Target, a DUF956 family protein from Collinsella: MAAKRDEGMLNAKVELAVQASVSAGVLLPRRGLLLAGERGVEFRARDGRGYIQIPWEHVGCVRVDLYGRTVRGVEFAVEDNRRFMFLVSDGVELVRLLNRRLGRAKLVPARHALSALQRK

Starting minibinder, 69 residues: QPIREGFSDNPDEVNGGLSKEQIEMLSRLLDIFEKKEVSPEEREIIKERAKELGLENLLEPVKKFLKEN

This is the structural model for those sequences.
């Protein structure tokens, strides 16, 4: 009811909500919700001090961080070498949605990220 | 539609067009993801409050809430 501005939630129809954390240059990751719907993905921090809205048309690719049979996180690569990394709680369902919205060609394994994390 | 983002250490700043009450509701939805059970009475209160805040469309995608835990 209080949406007086042209701003607000990115999606009018949210198809999936998952618990997520984002590292945005702070000491501790911010926990919140990652929301996906018809317009794109949107992150909202639990404490209200952070948000990210990424429309689908800006997504160049998504790196999927696999560990065993789980998806630990996704990294959205957009223009100007910007990247948004999210650790998520229900990553398989998120990846299925991303496959539908972006197409398989834009989803890549985070092989290099897994190698760096498994150093040793 | 451009990419939008904002992060702030200042609690008085507007956070992406949402009121403080809407942000608090999102925080309560996050508590459900932490495997906390929600009583039938509390579930109805959350549904009613989410509707008042214009966030009712988030209730369907929050699987744990819809499953009663």
């Amino acid at each position: 009811m209080a949406a007086k501005r042209d701003e607000g939630m990115l999606n009018a129809k949210v198809e999936l909500a998952v618990q997520a954390s984002v590292s945005a240059g702070v000491l501790l990751p911010r926990r919140g919700l990652l929301l996906a719907g018809e317009r794109g993905v949107e992150f909202r921090a639990r404490d209200g001090r952070g948000y990210i809205q990424i429309p689908w048309e800006h997504v160049g690719c998504v790196r999927v961080d696999l560990y065993g049979r789980t998806v630990r996180g996704v990294e959205f690569a957009v223009e100007d070498n910007r990247r948004f990394m999210f650790l998520v709680s229900d990553g398989v369902e998120l990846v299925r949605l991303l496959n539908r919205r972006l197409g398989r060609a834009k989803l890549v394994p985070a092989r290099h990220a897994l190698s760096a994390l498994q150093r040793k | 539609q451009p990419i939008r983002e904002g992060f702030s250490d200042n609690p008085d700043e507007v956070n992406g067009g949402l009121s403080k009450e809407q942000i608090e509701m999102l925080s309560r939805l996050l508590d459900i993801f932490e495997k906390k059970e929600v009583s039938p009475e509390e579930r109805e209160i959350i549904k009613e409050r989410a509707k008042e805040l214009g966030l009712e469309n988030l209730l369907e995608p929050v699987k744990k809430f819809l499953k009663e835990n």

The site runs across several strands of the target and their connecting loops. The binder lays its first strand along target Y51 and Q53, pairing backbone to backbone, then loops past R44 and R49. Its first helix covers target Q19, L33 and R46, and its third sits near V14 and L35.

All structures and outcomes here are computed, so every change in binding is a prediction rather than a measurement. Each design is compared with its parent, the best sequence up to that point. Replaced residues are always the binder's, and the partners they touch are the target's.

## Design 1: I3R, E5G, D31E

Binder I3 nestles among target I54, H58, V78 and F84. E5 touches I52 and F84 and forms a salt bridge with R82, while D31 pairs with R46. With all three replaced, predicted affinity falls, and the starting design stays the parent. The model cannot place this variant reliably, so its contacts are unknown. A charge in a largely hydrophobic pocket and a floppy glycine in the strand are both plausible causes.

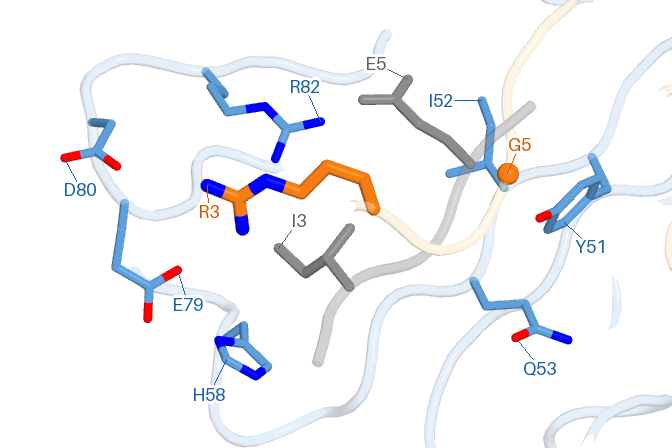
I3R and E5G, laid onto the parent's pose near target I52, H58 and R82, with old side chains gray, new ones orange and target residues blue. Throughout, dashed lines are the polar contacts of just the one model drawn; the text follows the consensus of the predictions, so the two can differ.

## Design 2: I23V, F33Y, E34L

In the first helix, I23 rests against target G48, F33 lies over A17, Q19 and L33, and E34 bridges to R46. The score is essentially unmoved, and the parent stands. Y33 adds a hydrogen bond to the A17 backbone but leaves target L33, L34 trades the salt bridge for contact with Q19, and V23 only grazes G48. Gains and losses may cancel.

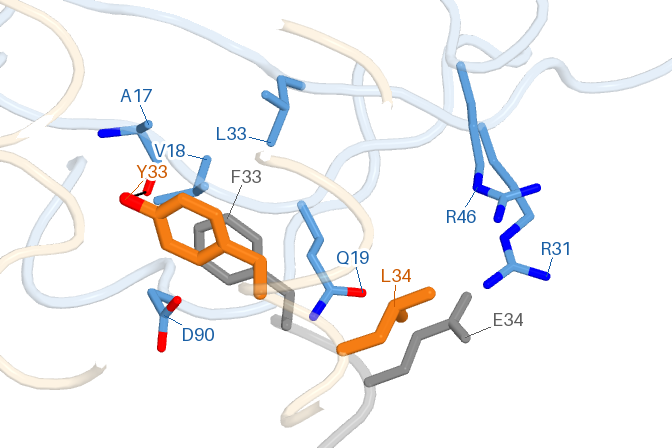
F33Y and E34L beside target A17, Q19, L33 and R46.

## Design 3: Q1H, F7W, V14A

Q1 hydrogen-bonds to target R39 and H58 and touches P55. F7 sits among V22, A24, R30, G50 and I52, and binder V14 has no lasting partner. This design is expected to be a stronger binder and becomes the parent. W7 gives up A24 but reaches F43, A14 settles against R49, and H1 loses the R39 bond. The larger ring may fill its pocket better, though no replacement is tested alone.

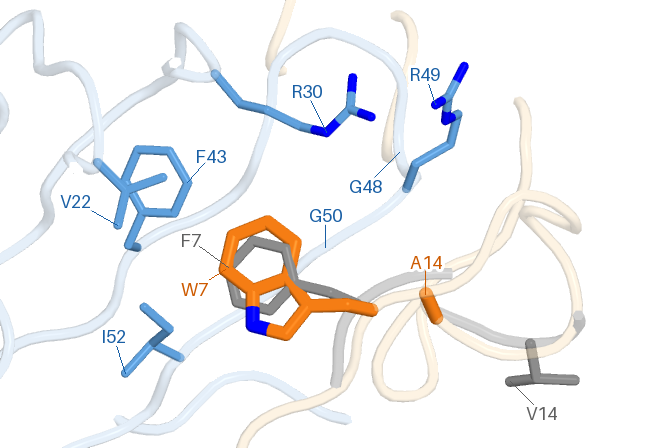
F7W and V14A with target V22, R30, F43, R49 and I52.

## Design 4: A14S, G54E, E60Q

A14 leans on target R49, whereas G54 and E60 make no persistent contact. The modelled interaction gets weaker, so design 3 remains the parent. None of the new residues holds on to the target. Losing the contact with R49 may matter, as may the loss of glycine's backbone freedom at binder position 54.

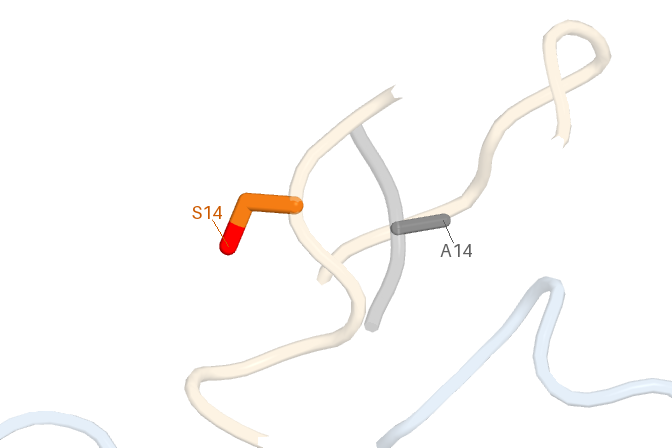
A14S, with the old binder laid onto the new pose and no target residue near enough to draw.

## Design 5: L30F

Binder L30 lies on a patch formed by target Q19, G32, L33 and R46. Phenylalanine here is expected to help, and it is carried forward. F30 keeps all those partners and adds R31, while nearby S27 gains a hydrogen bond to R46. Target G32 has no side chain, which probably leaves a flat floor for the ring. This time the credit belongs to one replacement.

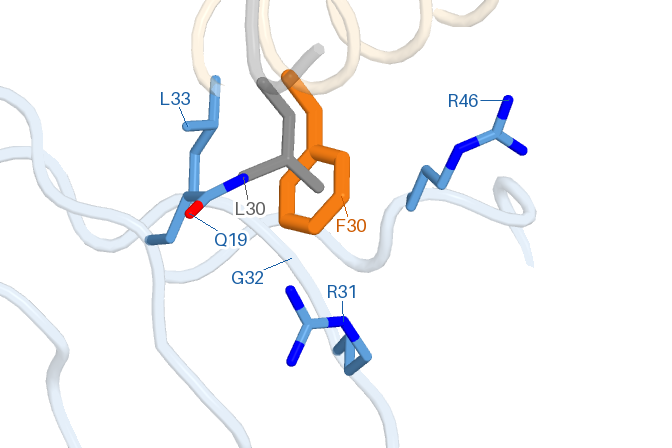
L30F over target Q19, R31, G32, L33 and R46.

## Design 6: I3N, R4F, L29F

I3 occupies the pocket by target V78 and F84, R4 pairs its backbone with Q53, and L29 just brushes L33. The result is inferior by the score and is dropped. N3 leaves the pocket, F4 moves toward it, and H1 loses its bond to H58. F29 remains peripheral. Asparagine is probably too polar for the pocket, and the neighboring ring seems an inadequate substitute.

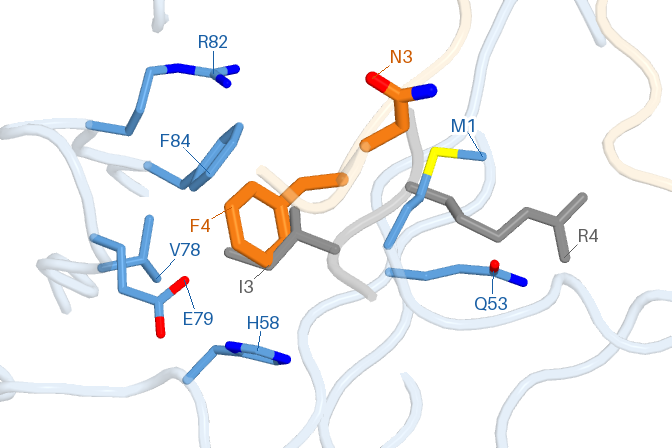
R4F and I3N near target Q53, H58, V78 and F84.

## Design 7: I3Y, D9R, P61G

Alongside pocket residue I3, this design replaces D9, whose backbone bonds to target R49, and P61, which touches V14 and L16. Predicted affinity holds level, and design 5 stays the parent. Y3 retains the pocket contacts, R9 retains the backbone bond, and G61 forms backbone hydrogen bonds with target V14 and A17. The pocket appears to accept an aromatic ring.

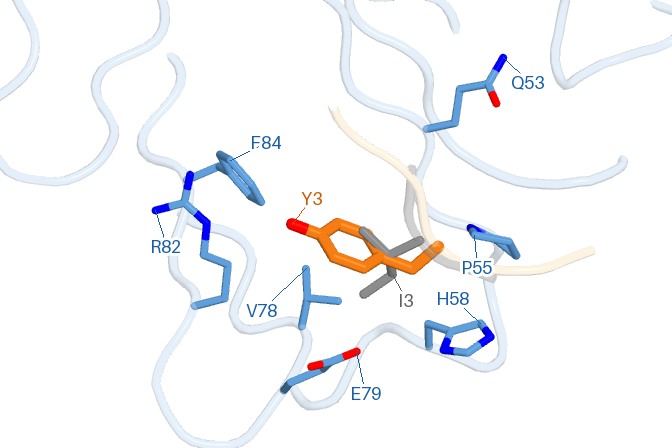
I3Y among target H58, V78 and F84.

## Design 8: L18W

Loop residue L18 fits against target G8, M9 and R44. Tryptophan is expected to hurt and is not kept. The contacts explain this poorly: W18 keeps those partners, reaches L35 and hydrogen-bonds to E42. Binder F33 does lose target A17, hinting that the bulky ring shifts the fit elsewhere.

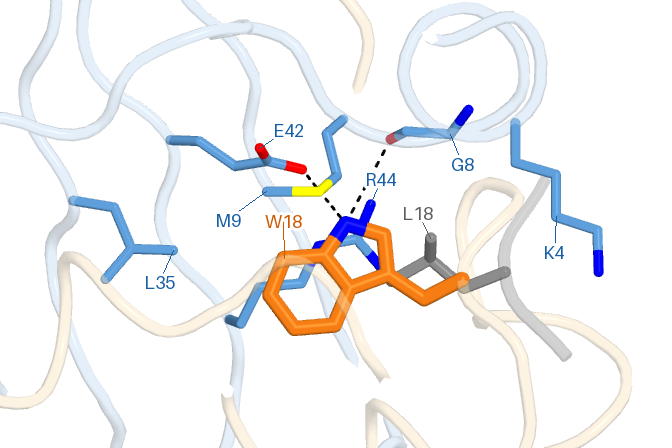
L18W with target G8, M9, L35, E42 and R44.

## Design 9: G16P, F33Y, A50L

G16 skims target E7, G8, R44 and Y51, F33 covers A17, Q19 and L33, and A50 has no regular partner. Predicted affinity rises sharply, making this the new parent. P16 rests on Y51 and forms a backbone hydrogen bond with G8. Around it, binder D9 gains a salt bridge with R49 and N15 bonds to R44 through its side chain. Y33 keeps the old contacts, and L50 makes none. Proline may be setting the loop in a useful shape, but the three replacements share the credit.

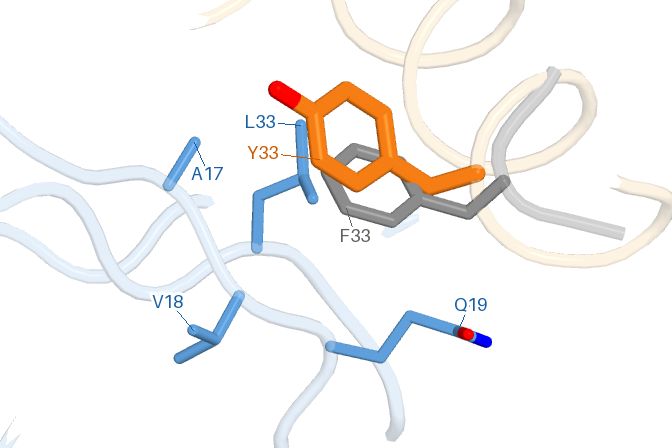
F33Y beside target A17, V18, Q19 and L33.

## Design 10: A14L, N15H, Y33L

A14 touches target R49, N15 hydrogen-bonds to R44 and G48, and Y33 spans A17, Q19 and L33. The modelled interaction gets much weaker, and design 9 remains the parent. H15 preserves both bonds, but L14 loses R49, and the leucine at 33 slips off target A17 and L33 toward V18. Binder K64 also loses its salt bridge with target E93. Position 14 may need a small side chain, and 33 a broad ring.

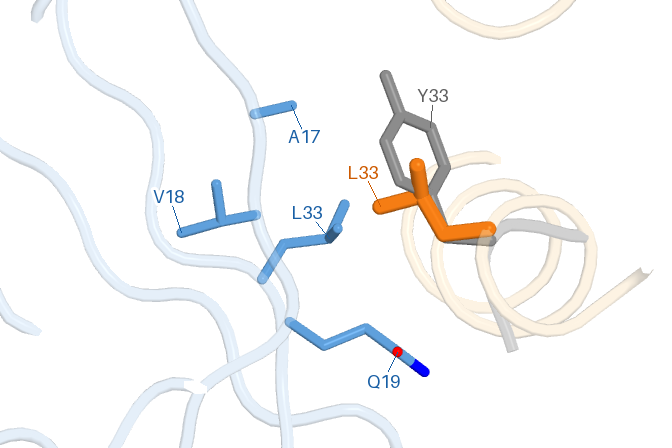
Y33L near target A17, V18, Q19 and L33.

## Design 11: H1Q, F30L, Y33F

Three positions revert to their starting residues. H1 bonds to target H58, F30 covers the G32 patch, and Y33 lies beside it on A17, Q19 and L33. This is expected to be a weaker binder and is set aside. Q1 adds contacts with R39 and P55, but L30 loses R31, and F33 leaves A17 and L33 for S89. Given design 5, removing the ring at 30 is a likely contributor.

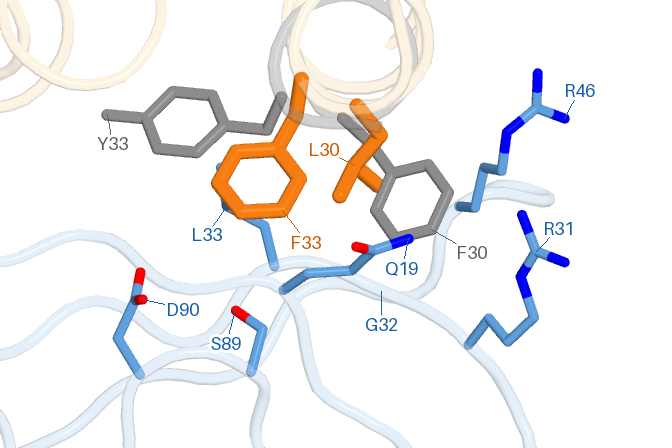
F30L and Y33F with target Q19, R31, L33, R46 and S89.

## Design 12: R4H, E5V, S27N

R4 and E5 form salt bridges with target D6 and R82 respectively, and S27 hydrogen-bonds to the R46 backbone. Together the replacements are expected to hurt, so the parent is unchanged. H4 preserves the strand pairing and V5 touches I52 and F84, but both bridges vanish, and N27 turns to D47. The lost R82 bridge or the lost hold on R46 could be responsible.

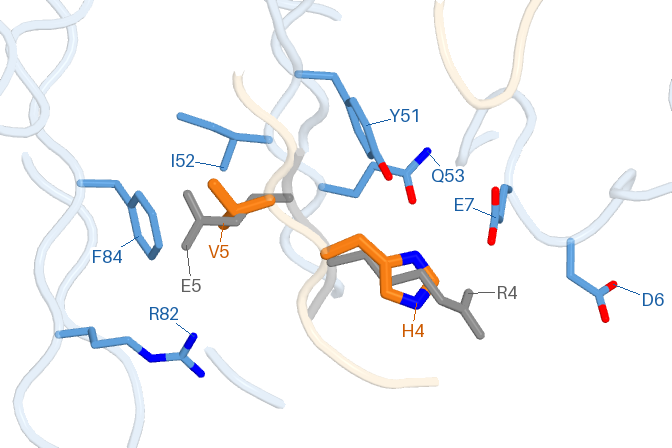
R4H and E5V along target D6, Y51, I52, Q53 and R82.

## Design 13: S8K, N15T, P16L

S8 pairs its backbone with target R49, N15 bonds to R44 and G48, and P16 contacts G8 and Y51. Predicted affinity falls, and the design is discarded. K8 and L16 keep their backbone bonds, but T15 loses G48 and the bridge from binder D9 to R49 breaks. The loop's polar network seems sensitive to its exact residues.

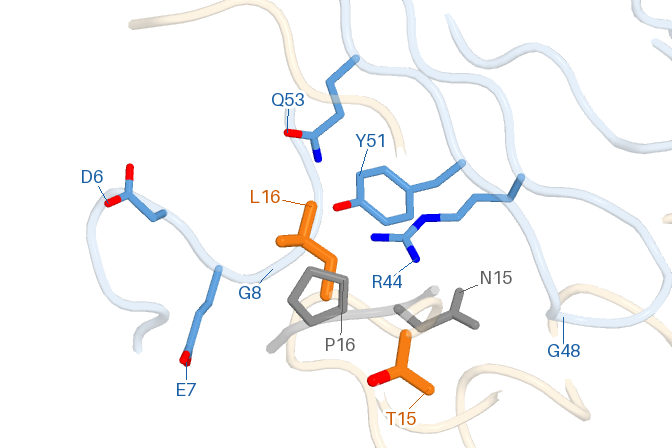
P16L and N15T near target G8, R44, G48 and Y51.

## Design 14: D12N, P16A, F30W

D12 has no stable partner, P16 sits on target Y51, and F30 lies over G32. By the score, the variant is inferior to the parent, which stays. W30 adds hydrogen bonds to Q19 and G32, and the loop makes new backbone bonds to D47 and G48. However, A16 loses the bond to G8, and binder D9 and N15 lose their salt bridge and hydrogen bonds. The rearranged loop may outweigh anything tryptophan offers.

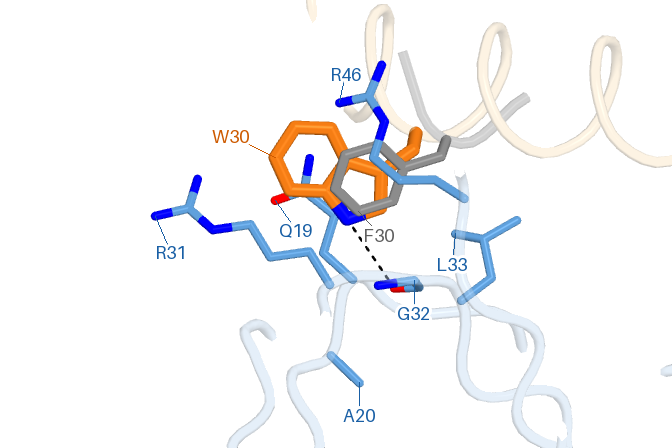
F30W over target Q19, R31, G32, L33 and R46.

## Design 15: H1Q, D31E, E60P

H1 bonds to target H58, while D31 and E60 form salt bridges with R46 and K13. No clear change in binding is predicted, and design 9 stays the parent. Q1 keeps the H58 bond and adds R39 and P55, whereas E31 and P60 lose their bridges. These charge pairs may be worth little, perhaps because water competes for them.

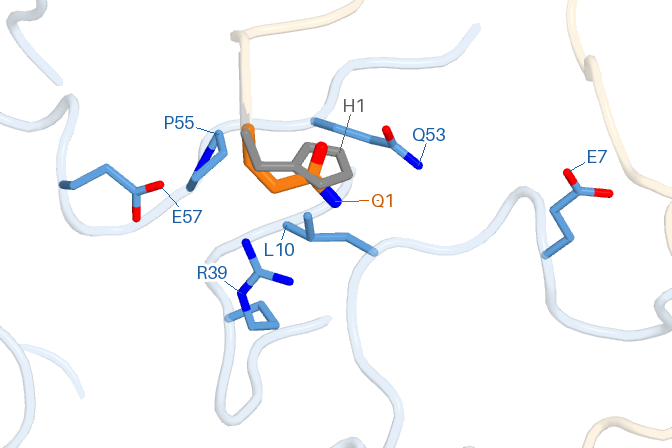
H1Q near target R39, P55 and E57.

## Design 16: P2K, N10D, P16I

P2 lightly touches target Q53, P55 and H58, N10 has no consistent partner, and P16 engages G8 and Y51. The modelled interaction gets weaker, and nothing is carried forward. K2 and D10 remain marginal. I16 still touches Y51 but loses the G8 bond, and the bridge from D9 to R49 breaks again. That bridge goes whenever P16 is replaced, suggesting that proline organizes the loop.

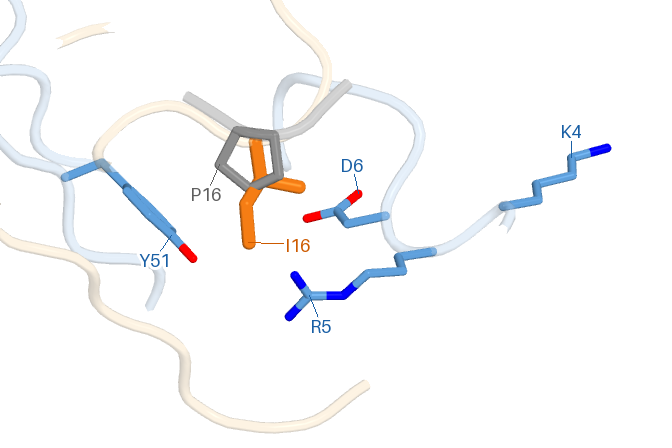
P16I beside target K4, R5, D6 and Y51.

## Design 17: R4P, G17A, D31N

R4 pairs its backbone with target Q53, touches Y51 and bridges to D6. G17 grazes K4 and G8, and D31 pairs with R46. This is expected to be a far weaker binder, leaving the parent in place. N31 still hydrogen-bonds to R46 and A17 still grazes G8, but P4 scarcely reaches Q53, and binder H1 and D9 lose their links to H58 and R49. Proline has no backbone NH to donate, so broken strand pairing is the likeliest cause.

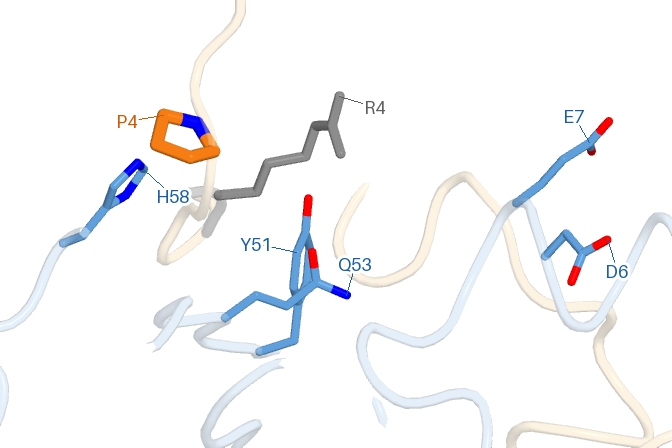
R4P near target D6, Y51, Q53 and H58.

## Design 18: E60M

E60, in the third helix, forms a salt bridge with target K13. With methionine, predicted affinity is about the same, and the parent is retained. M60 lies against K13 and E15, apparently a fair exchange for the charge pair.

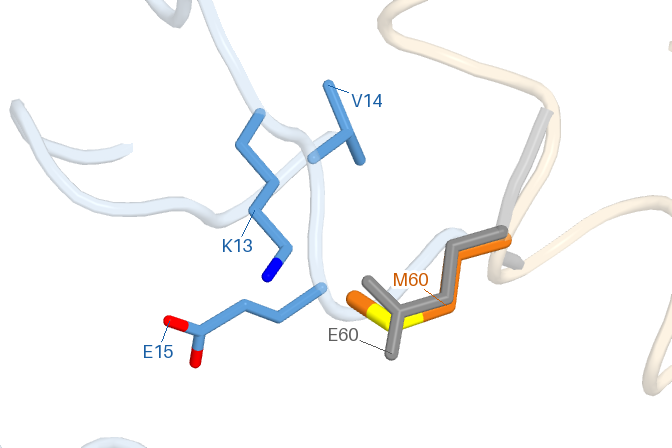
E60M with target K13, V14 and E15.

## Design 19: R4L

R4 contacts target D6 and Y51 through its side chain and Q53 through its backbone. Leucine is expected neither to help nor to hurt, so the parent stands. L4 loses the salt bridge but keeps the Y51 contact and the strand pairing. The bridge therefore looks dispensable, consistent with the backbone explanation for design 17.

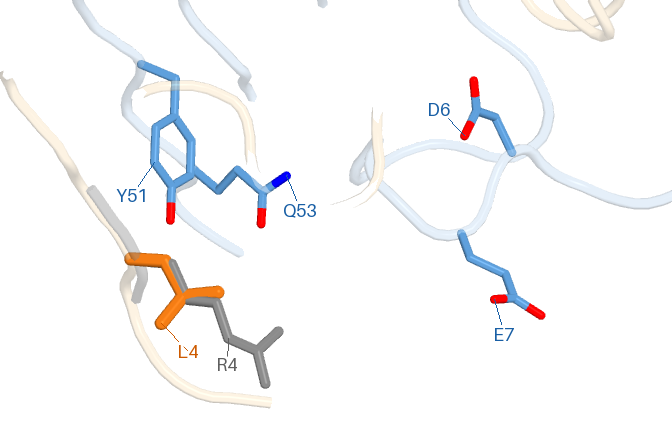
R4L beside target D6, Y51 and Q53.

## What the target wants

The best overall is design 9, carrying Q1H, F7W, V14A, G16P, L30F, F33Y and A50L. Its interface is modelled with confidence, and it is predicted to bind far more strongly than the start.

Final sequence: HPIREGWSDNPDEANPGLSKEQIEMLSRLFDIYEKKEVSPEEREIIKERLKELGLENLLEPVKKFLKEN

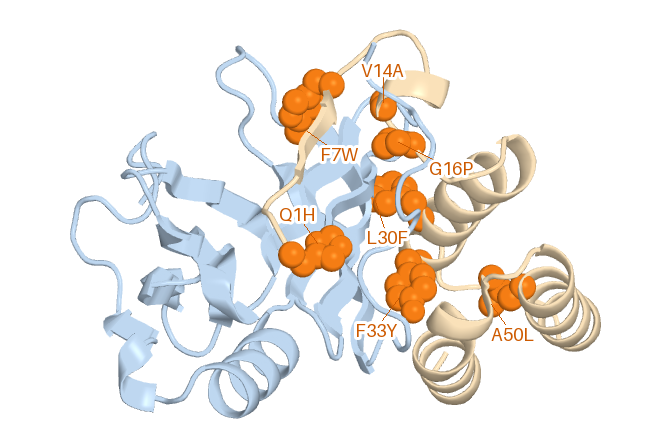
The final complex, with the target pale blue, the binder pale orange and side chains that differ from the start as orange spheres.

The predictions favor a binder strand whose backbone, at positions 4, 6 and 8, pairs with target Q53, Y51 and R49. Along it, they favor isoleucine or tyrosine at 3 for the V78 and F84 pocket, glutamate at 5 facing R82, and tryptophan at 7 reaching F43. In the loop they favor alanine at 14, asparagine at 15 and proline at 16 against target Y51. In the first helix they favor phenylalanine at 30 over target G32, and a ring at 33 across A17, Q19 and L33. Only F30 is isolated as a gain, and the other preferences are inferred from grouped replacements.

The predictions argue against proline or glycine at strand positions 4 and 5 respectively, asparagine or arginine at 3, tryptophan at 18, and giving up P16. The salt bridges from binder positions 4 and 60 can be traded for hydrophobic contact at little predicted cost.